# Substitutions in an antibody Fv modelled against SpoVG

The starting design is an antibody Fv set against the bacterial putative septation protein SpoVG. Its heavy chain lies along a target helix, and both chains gather around an arginine-bearing loop beside a strand. No binder here has been made or tested; structures and binding outcomes alike are computed.

Target: MQVTEVRIRKVGQDGSKMKAVCSVTFDNVFVVHDIKVVEGERGLFVAMPSRRTPAGEFRDIAHPITSDARQTIQEAILKAYQEME

Starting design: VH: EVKLEESGGGLVQPGGSMKLSCVASGFRSSFYRMNWVRQSPEKGLEWVAEIYIQLNKAVTYYAESVKGRFTISSDKSKRSVYLQMNNLRAEDTGIYFCSLEVNFDNYWGQGTLVTVSS VL: QAVVTQESALTTSPGETVTLTCRSSTGAAIGPDGVNWVQEKPDHLFTGLIGGTSIRNPGVPARFSGSLIGDKAALTITGAQTDDEAIYFCALWLSKQWVFGGGTKLTVL

Co-folded model of the target and the binder:
Amino acid sequence: MQVTEVRIRKVGQDGSKMKAVCSVTFDNVFVVHDIKVVEGERGLFVAMPSRRTPAGEFRDIAHPITSDARQTIQEAILKAYQEME
Amino acid sequence: EVKLEESGGGLVQPGGSMKLSCVASGFRSSFYRMNWVRQSPEKGLEWVAEIYIQLNKAVTYYAESVKGRFTISSDKSKRSVYLQMNNLRAEDTGIYFCSLEVNFDNYWGQGTLVTVSS
Amino acid sequence: QAVVTQESALTTSPGETVTLTCRSSTGAAIGPDGVNWVQEKPDHLFTGLIGGTSIRNPGVPARFSGSLIGDKAALTITGAQTDDEAIYFCALWLSKQWVFGGGTKLTVL
Repeated sequence: MQVTEVRIRKVGQDGSKMKAVCSVTFDNVFVVHDIKVVEGERGLFVAMPSRRTPAGEFRDIAHPITSDARQTIQEAILKAYQEME
Repeated sequence: EVKLEESGGGLVQPGGSMKLSCVASGFRSSFYRMNWVRQSPEKGLEWVAEIYIQLNKAVTYYAESVKGRFTISSDKSKRSVYLQMNNLRAEDTGIYFCSLEVNFDNYWGQGTLVTVSS
Repeated sequence: QAVVTQESALTTSPGETVTLTCRSSTGAAIGPDGVNWVQEKPDHLFTGLIGGTSIRNPGVPARFSGSLIGDKAALTITGAQTDDEAIYFCALWLSKQWVFGGGTKLTVL
């Protein structure tokens, strides 16, 4: 599974924790929307799209299930984000 | 398989200097963090320093107890991190572990012993 | 200075569910990227378990899970095994520093 496209736009004002929203296309055939670049307490990280459950917890609606896939997705997104700056 | 290998520990006198090294292999990310964490009987597990490699940039953080005395640095081409320790004190004695964080996955080395004693 | 508090010791039995907790002495809110759980086994063998609040490290069994409960980070072992007997440390990111707790010694009888 390869990342074949990243579409990314900056969002929010200075001081906002959400820095960008993106979509990622896999193998030219499947896209995931609403992936976010977030400024955490320790710097930027990638958050998968999620939904709030009735219990008030957040649950990812799409997520990688292997560390290799997680790293591949993060690498593509954070490289694209840095190129916008 | 991610592997970490620390080196450079040993015996040093108070006021002396020492440089620790850690080589990390088995990962391919350009966005990763390396940490030094030390363990002693008196203080348990104590974080020392972090370097966050962000493609072509790096950001460093230090524990207050080592600020101004210790310097974390990296050689990205060798996938190595270093801890330069100056003006060492007895309370700096401990086993120093290197750790690697890649997208919330954390890997630990086996540690290198630093003894600060006359 | 903030101190990270963990249970000093817990005892459980094989097959039972046990939850270890971790909090700042000040009750500071825990960010989604500000938790680490690490297992220590004899001869200073450290294995990362959970990063962020709930992300399981590679090779960590599914019986280990992380969560936030109020101002606490929690590590839950669902169906404990004798092999889980170890010391469990948490670290919280507080004021631009990782602060480790004192560790919880888990005994599985």

Numbering is sequential along each chain. Binder residues are marked heavy or light, and unmarked residues belong to the target. The helical contacts run from Ser67 to Gln82, the loop spans Gly40 to Gly43, and the strand carries Leu44 and Phe45. Each trial modifies the incumbent, the best design so far.

Trial 1. Heavy Arg33Val is examined first. Predicted binding is greatly diminished. In CDR-H1, heavy Arg33 rests against Arg42 and hydrogen-bonds to its backbone, despite their like charges. Valine is short and cannot form that bond, which may explain why the variant cannot be placed reliably on the target.

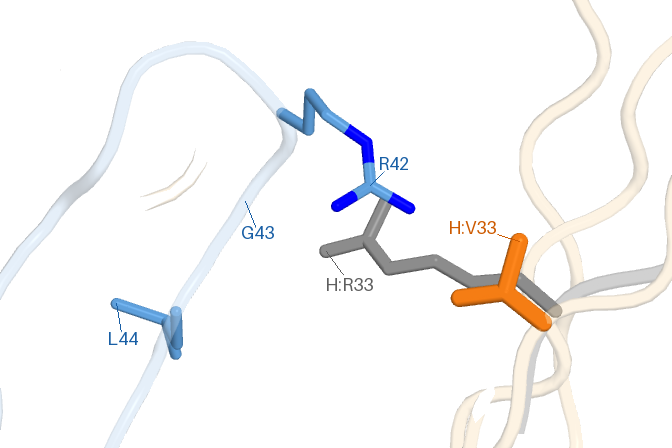
Heavy Arg33Val beside Arg42, Gly43 and Leu44, with the old side chain gray, the new one orange and target residues blue. Only one of the repeated predictions is pictured each time, with dashes for its possible hydrogen bonds; the text follows the consensus of the predictions, so the two can differ.

Trial 2. For heavy Ser29Asn, the computed verdict is neutral, and the incumbent stays. This CDR-H1 serine hydrogen-bonds to Glu75, whereas asparagine only grazes Gln71 and Glu75. Heavy Phe31 also loses contact with Glu75. The serine's bond appears dispensable, at least when another small polar residue takes its place.

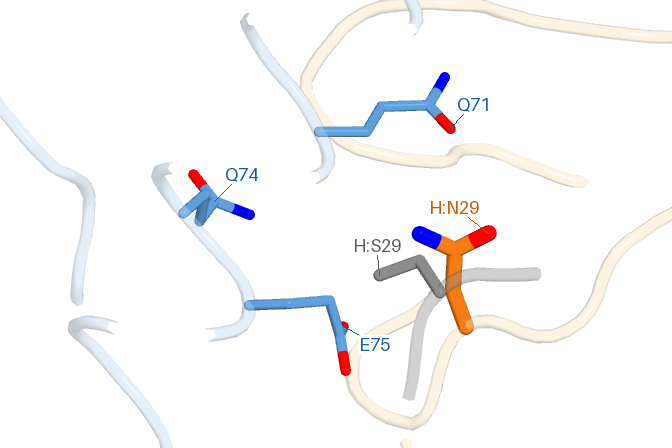
Heavy Ser29Asn near Gln71, Gln74 and Glu75.

Trial 3. Carrying heavy Glu50Asp + Glu101Tyr, the binder is predicted to bind like the incumbent, which is retained. Both glutamates, in CDR-H2 and CDR-H3, form salt bridges with Arg42. The shorter aspartate makes no lasting contact, while tyrosine lies against Arg42 and hydrogen-bonds to it. Elsewhere, heavy Arg28 pairs with Asp68 and light Pro58 meets Ser67, but heavy Gln54 releases Gln82. The new contacts may offset the lost ones.

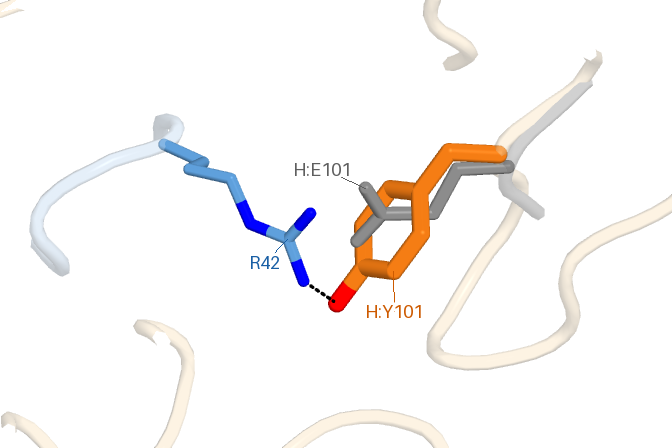
Heavy Glu101Tyr beside Arg42.

Trial 4. What heavy Phe31Asp + heavy Tyr52Met + light Asp33Lys does to predicted binding is weaken it severely. No dependable pose emerges. In the incumbent, heavy Phe31 covers Glu75, Leu78, Lys79 and Gln82, heavy Tyr52 bonds to the Leu44 backbone, and light Asp33 in CDR-L1 bonds to the backbone of Glu41 and Arg42. All three sites change chemistry at once, so the loss cannot be assigned to one.

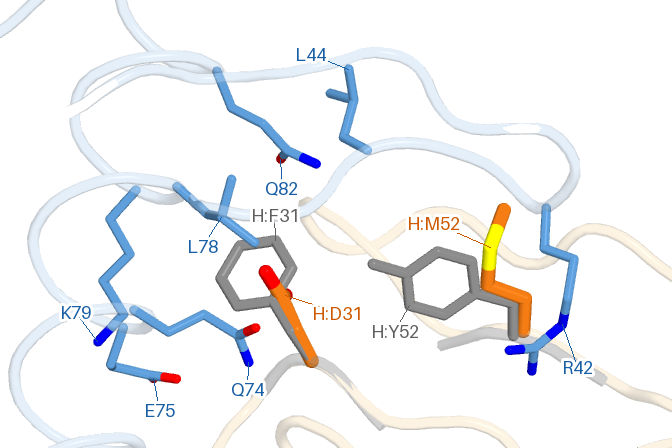
Heavy Phe31Asp + Tyr52Met laid onto the incumbent's pose, with Arg42, Leu44, Glu75, Leu78 and Gln82.

Trial 5. The heavy Arg33His variant is expected to bind more strongly, and it becomes the incumbent. Histidine keeps the contact with Arg42 and the hydrogen bond to its backbone but, being mostly uncharged, probably relieves the repulsion between two arginines. Valine also removes the charge, so retaining the bond and the contact seems to matter too. Heavy Arg28 gains a salt bridge with Asp68, while heavy Tyr52 loses its bond to Leu44.

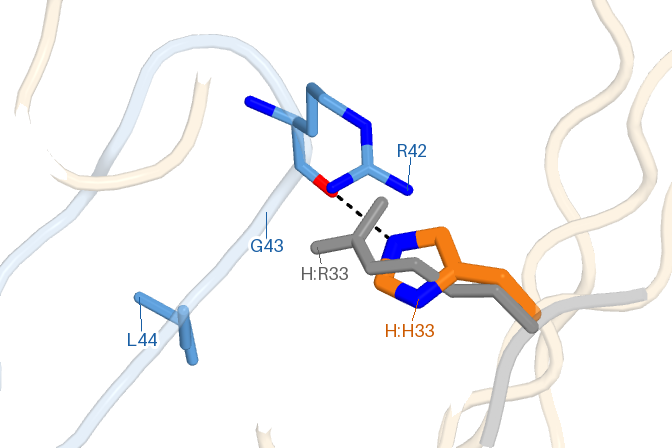
Heavy Arg33His beside Arg42, Gly43 and Leu44.

Trial 6. Carrying heavy Phe31Tyr + Leu55Asp + Asn103Asp, the binder is predicted to be far weaker than the incumbent. Heavy Phe31 and heavy Leu55 (CDR-H2) lie against the helix around Gln82, while heavy Asn103 (CDR-H3) hydrogen-bonds with Arg70 and touches Gln74. Adding a hydroxyl and two charges to these close contacts may be costly, but the variant's placement is too uncertain to show why it suffers.

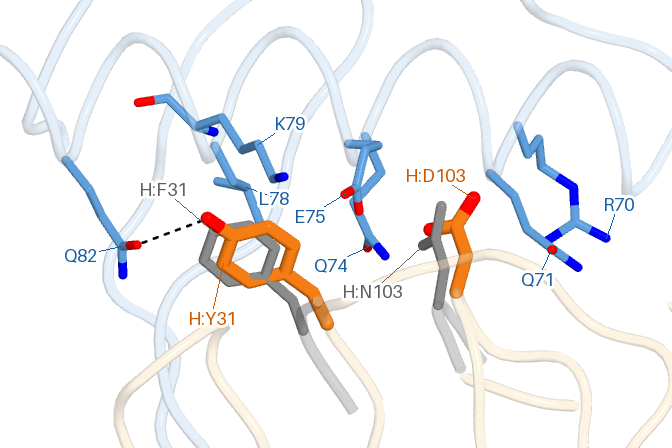
Heavy Phe31Tyr + Asn103Asp along the helix from Arg70 to Gln82.

Trial 7. Here heavy Phe31Tyr + light Pro32Val + light Pro58Gly is examined. Modelled binding falls sharply, with no reliable pose. Light Pro32 (CDR-L1) rests on Phe45, and light Pro58 (CDR-L2) only brushes Ser67. Replacing prolines could loosen both loops. Heavy Phe31Tyr is shared with the previous trial, which makes it suspect without isolating it.

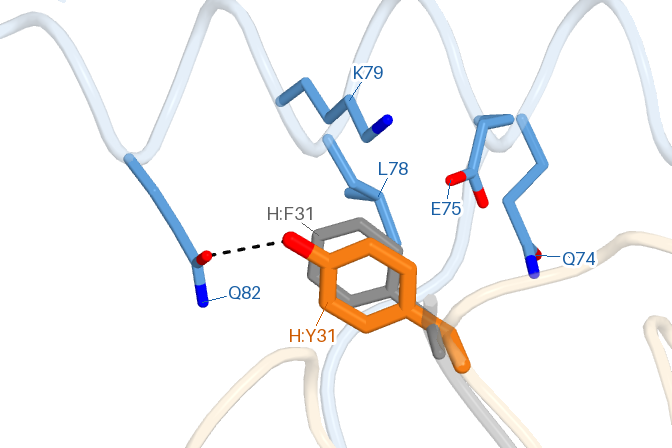
Heavy Phe31Tyr near Gln74, Glu75, Leu78, Lys79 and Gln82.

Trial 8. For heavy Arg28Gln + light Ile55Leu + light Trp93Pro, the computed verdict is a large loss. The variant has no trustworthy placement. Glutamine cannot keep the CDR-H1 salt bridge to Asp68, and proline cannot supply the broad surface that light Trp93 (CDR-L3) lays over Glu41 and Arg42. Light Ile55 hardly reaches Arg70. Losing the tryptophan is a plausible but unproven cause.

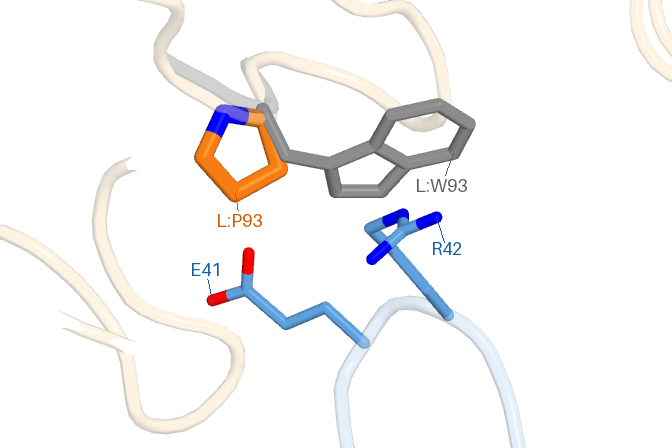
Light Trp93Pro laid onto the incumbent's pose, beside Glu41 and Arg42.

Trial 9. Carrying heavy Ser30Gly + light Asp33Lys, the binder is predicted to bind far worse, and its pose is unresolved. Heavy Ser30 (CDR-H1) holds Glu75 through both side chain and backbone, and glycine lacks the hydroxyl. Light Asp33 sits near the like-charged Glu41, so lysine might seem suitable. However, lysine cannot accept backbone hydrogen bonds as aspartate does, and it brings positive charge toward Arg42. Either substitution could be responsible.

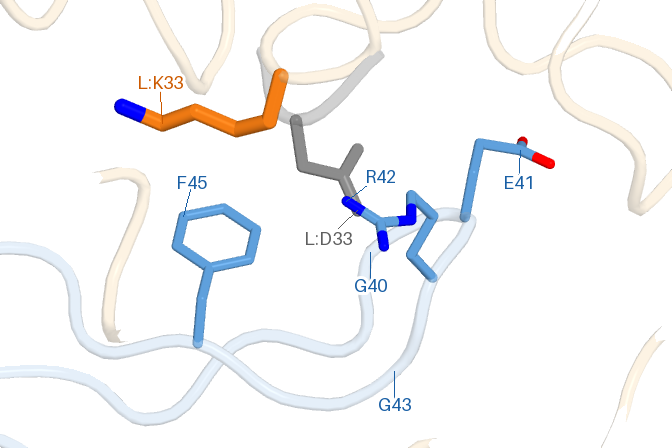
Light Asp33Lys at the Gly40 to Gly43 loop and Phe45.

Trial 10. What heavy Arg28Lys + Tyr52Trp + Asn56Lys does to predicted binding is strengthen it, and all three are carried forward. In CDR-H2, heavy Asn56 has no stable contact, whereas lysine forms a salt bridge with Glu85 and engages Gln82. Neighbouring heavy Gln54 and Leu55 add hydrogen bonds to Gln82, and the latter touches Lys79. Heavy Trp52 rests on Gly43 as the tyrosine does, while heavy Lys28 gives up the Asp68 bridge. The tighter hold on the helix end probably contributes, though no substitution is isolated.

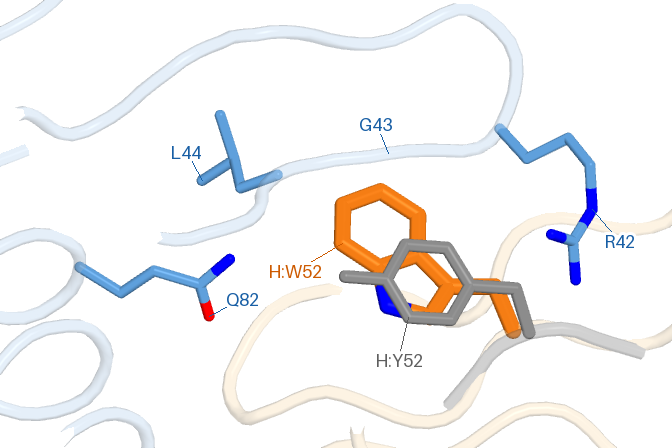
Heavy Tyr52Trp with Arg42, Gly43, Leu44 and Gln82.

Trial 11. The light Asp33Phe variant is expected to bind more weakly than the incumbent. Aspartate touches Gly40, Glu41 and Phe45 and hydrogen-bonds to the loop backbone. Phenylalanine keeps only the Phe45 contact, while heavy Phe104 and light Pro32 both lose theirs. The ring apparently displaces existing packing as well as forfeiting the bonds.

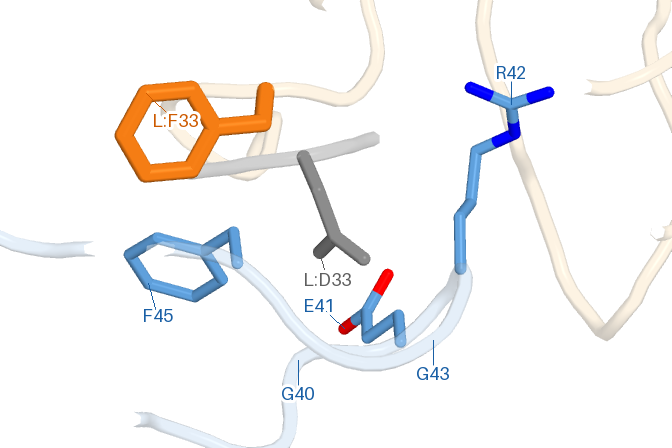
Light Asp33Phe beside Gly40, Glu41, Arg42 and Phe45.

Trial 12. Carrying heavy Ser30Thr + Asn103Ser, the binder is predicted to be stronger, and it becomes the incumbent. Threonine preserves both hydrogen bonds to Glu75 and adds packing, presumably through its methyl group. Heavy Ser103 gives up asparagine's side-chain bond to Arg70 but keeps the backbone one, bonds to Gln74 and touches Gln71. Heavy Tyr107 now bonds to Gln71, and light Ile55 and Pro58 settle against Arg70 and Ser67. The pair may seat the helix more closely.

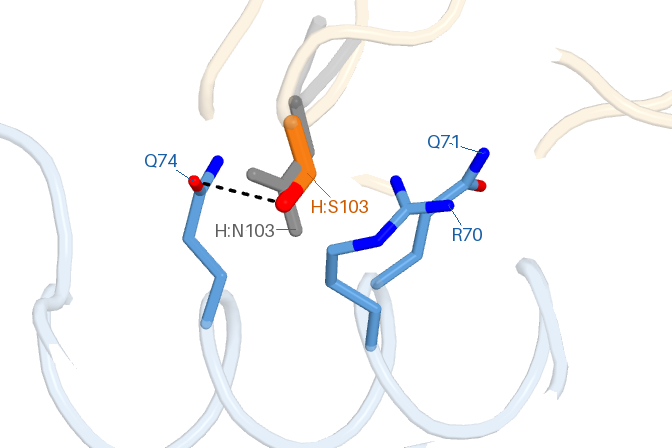
Heavy Asn103Ser with Arg70, Gln71 and Gln74.

Trial 13. Here heavy Ser29Phe + His33Asn is examined. Predicted binding is greatly diminished. Phenylalanine trades the hydrogen bond to Glu75 for packing against Gln71 and Glu75. Asparagine scarcely reaches Arg42, which heavy His33 both lies against and hydrogen-bonds. That lost grip echoes the valine result, although both substitutions may contribute.

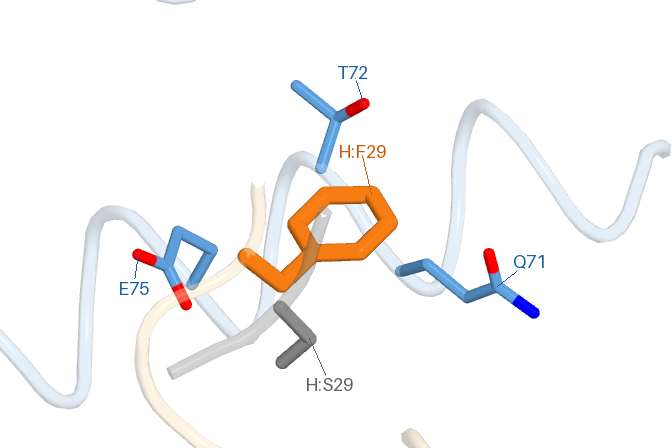
Heavy Ser29Phe near Gln71, Thr72 and Glu75.

Trial 14. For heavy Ser29Val, the computed verdict is a loss. Valine touches Glu75 without hydrogen-bonding to it. Heavy Phe31 exchanges its packing on Glu75 for a backbone bond, and heavy Leu55 and Lys56 lose packing on Lys79 and Gln82. Since asparagine is tolerated without the serine's bond, the likelier problem is a nonpolar group beside the charged glutamate.

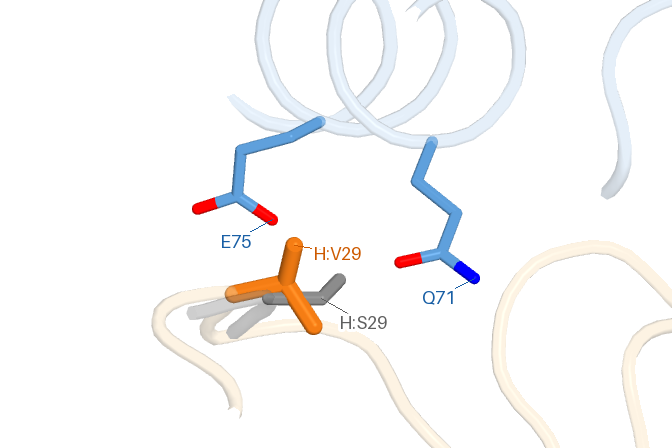
Heavy Ser29Val near Gln71 and Glu75.

Trial 15. Carrying light Asp33Phe, now on the newer incumbent, the binder is again predicted to bind worse. The loop hydrogen bonds disappear, leaving the ring on Phe45 alone. Heavy Trp52 and Ser103 gain contacts with Arg42 and Arg70, but heavy Phe31, Gln54 and Leu55 lose others around Lys79 and Gln82. These secondary changes differ from those in trial 11, pointing to the lost loop contacts as the common cause.

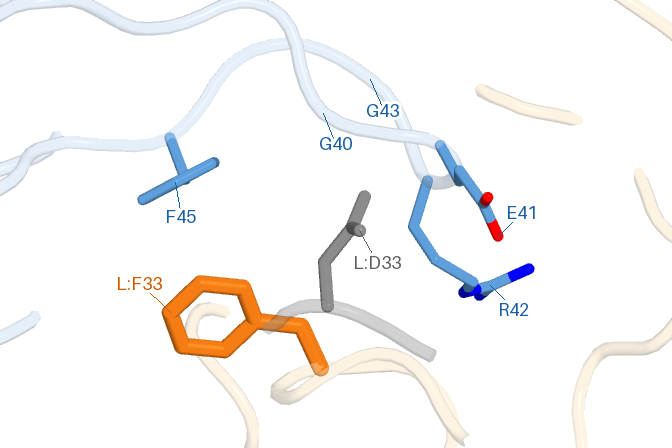
Light Asp33Phe with the Gly40 to Gly43 loop and Phe45.

Trial 16. What heavy Ser29Leu + Trp52Phe does to predicted binding is weaken it. Leucine replaces the Glu75 hydrogen bond with nonpolar contact on Gln71 and Glu75, while the smaller ring still covers Gly43. Heavy Phe31, Leu55 and Lys56 each lose a helix contact. The resemblance to heavy Ser29Val implicates the leucine, without clearing the phenylalanine.

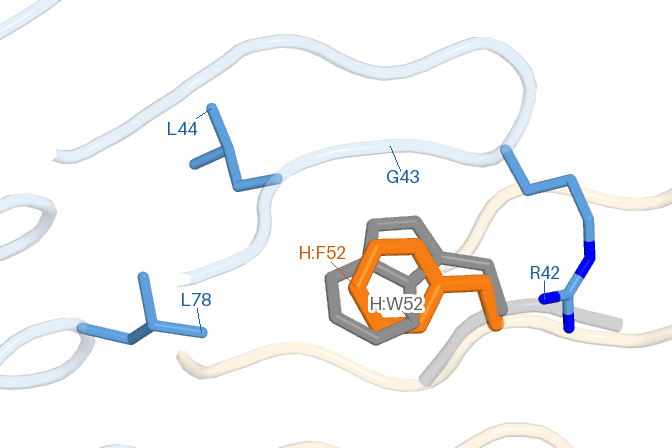
Heavy Trp52Phe with Arg42, Gly43, Leu44 and Leu78.

Trial 17. The heavy Phe31Tyr + Phe104Tyr + Asp105Leu variant is expected to bind far more weakly. Heavy Tyr31 bonds to the Leu44 backbone and keeps Leu78, but leaves Glu75, Lys79 and Gln82. In CDR-H3, heavy Tyr104 largely slips off Phe45, and heavy Leu105 merely touches Ser67, sacrificing the Arg70 salt bridge and hydrogen bonds to Ser67 and Gln71. Heavy Gln54 and Lys56 also lose Gln82 contacts. New packing on Arg42 by heavy Trp52 and light Asp33 apparently cannot compensate.

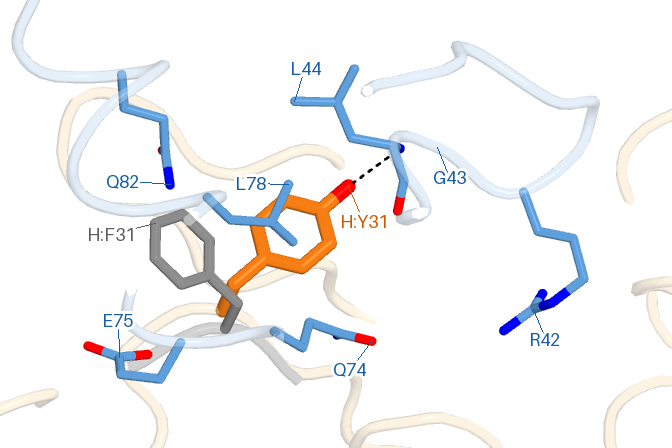
Heavy Phe31Tyr with Leu44, Glu75, Leu78 and Gln82.

The best design is that of trial 12, carrying heavy Arg28Lys + Ser30Thr + Arg33His + Tyr52Trp + Asn56Lys + Asn103Ser with an unchanged light chain. Its interface is modelled with confidence, and its predicted binding far exceeds that of the starting design.

Final design: VH: EVKLEESGGGLVQPGGSMKLSCVASGFKSTFYHMNWVRQSPEKGLEWVAEIWIQLKKAVTYYAESVKGRFTISSDKSKRSVYLQMNNLRAEDTGIYFCSLEVSFDNYWGQGTLVTVSS VL: QAVVTQESALTTSPGETVTLTCRSSTGAAIGPDGVNWVQEKPDHLFTGLIGGTSIRNPGVPARFSGSLIGDKAALTITGAQTDDEAIYFCALWLSKQWVFGGGTKLTVL

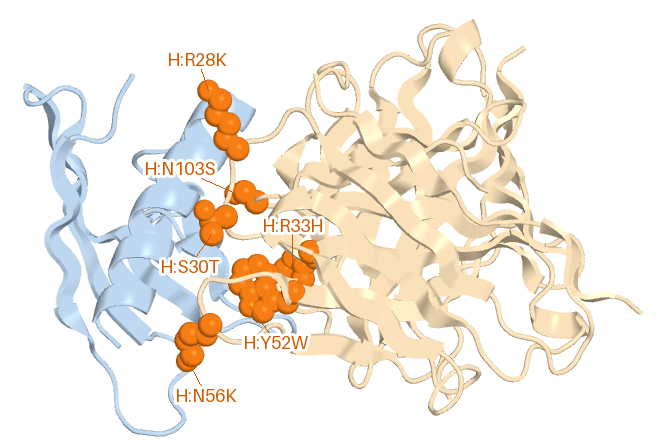
The final complex, with the target pale blue, the binder pale orange and side chains differing from the start as orange spheres.

At the Arg42 loop, the predictions favor side chains that hydrogen-bond to the target backbone: histidine at heavy 33 and aspartate at light 33. Light Trp93 and Trp98 supply aromatic cover. Heavy Glu50 and Glu101 pair with Arg42, although one joint replacement is tolerated.

Along the helix, they favor small polar residues at heavy 29, 30 and 103, facing Glu75 and Gln74. The best design also keeps heavy Phe31 against Leu78 and heavy Asp105 at Arg70, and places heavy Lys56 at Glu85. Support for these choices, apart from heavy 29, comes from combined substitutions.

The predictions argue against nonpolar residues at heavy 29, residues at heavy 33 too short to hold Arg42, and phenylalanine at light 33. Lysine at light 33 and tyrosine or aspartate at heavy 31 appear only in combinations predicted to be much weaker, so they warrant caution.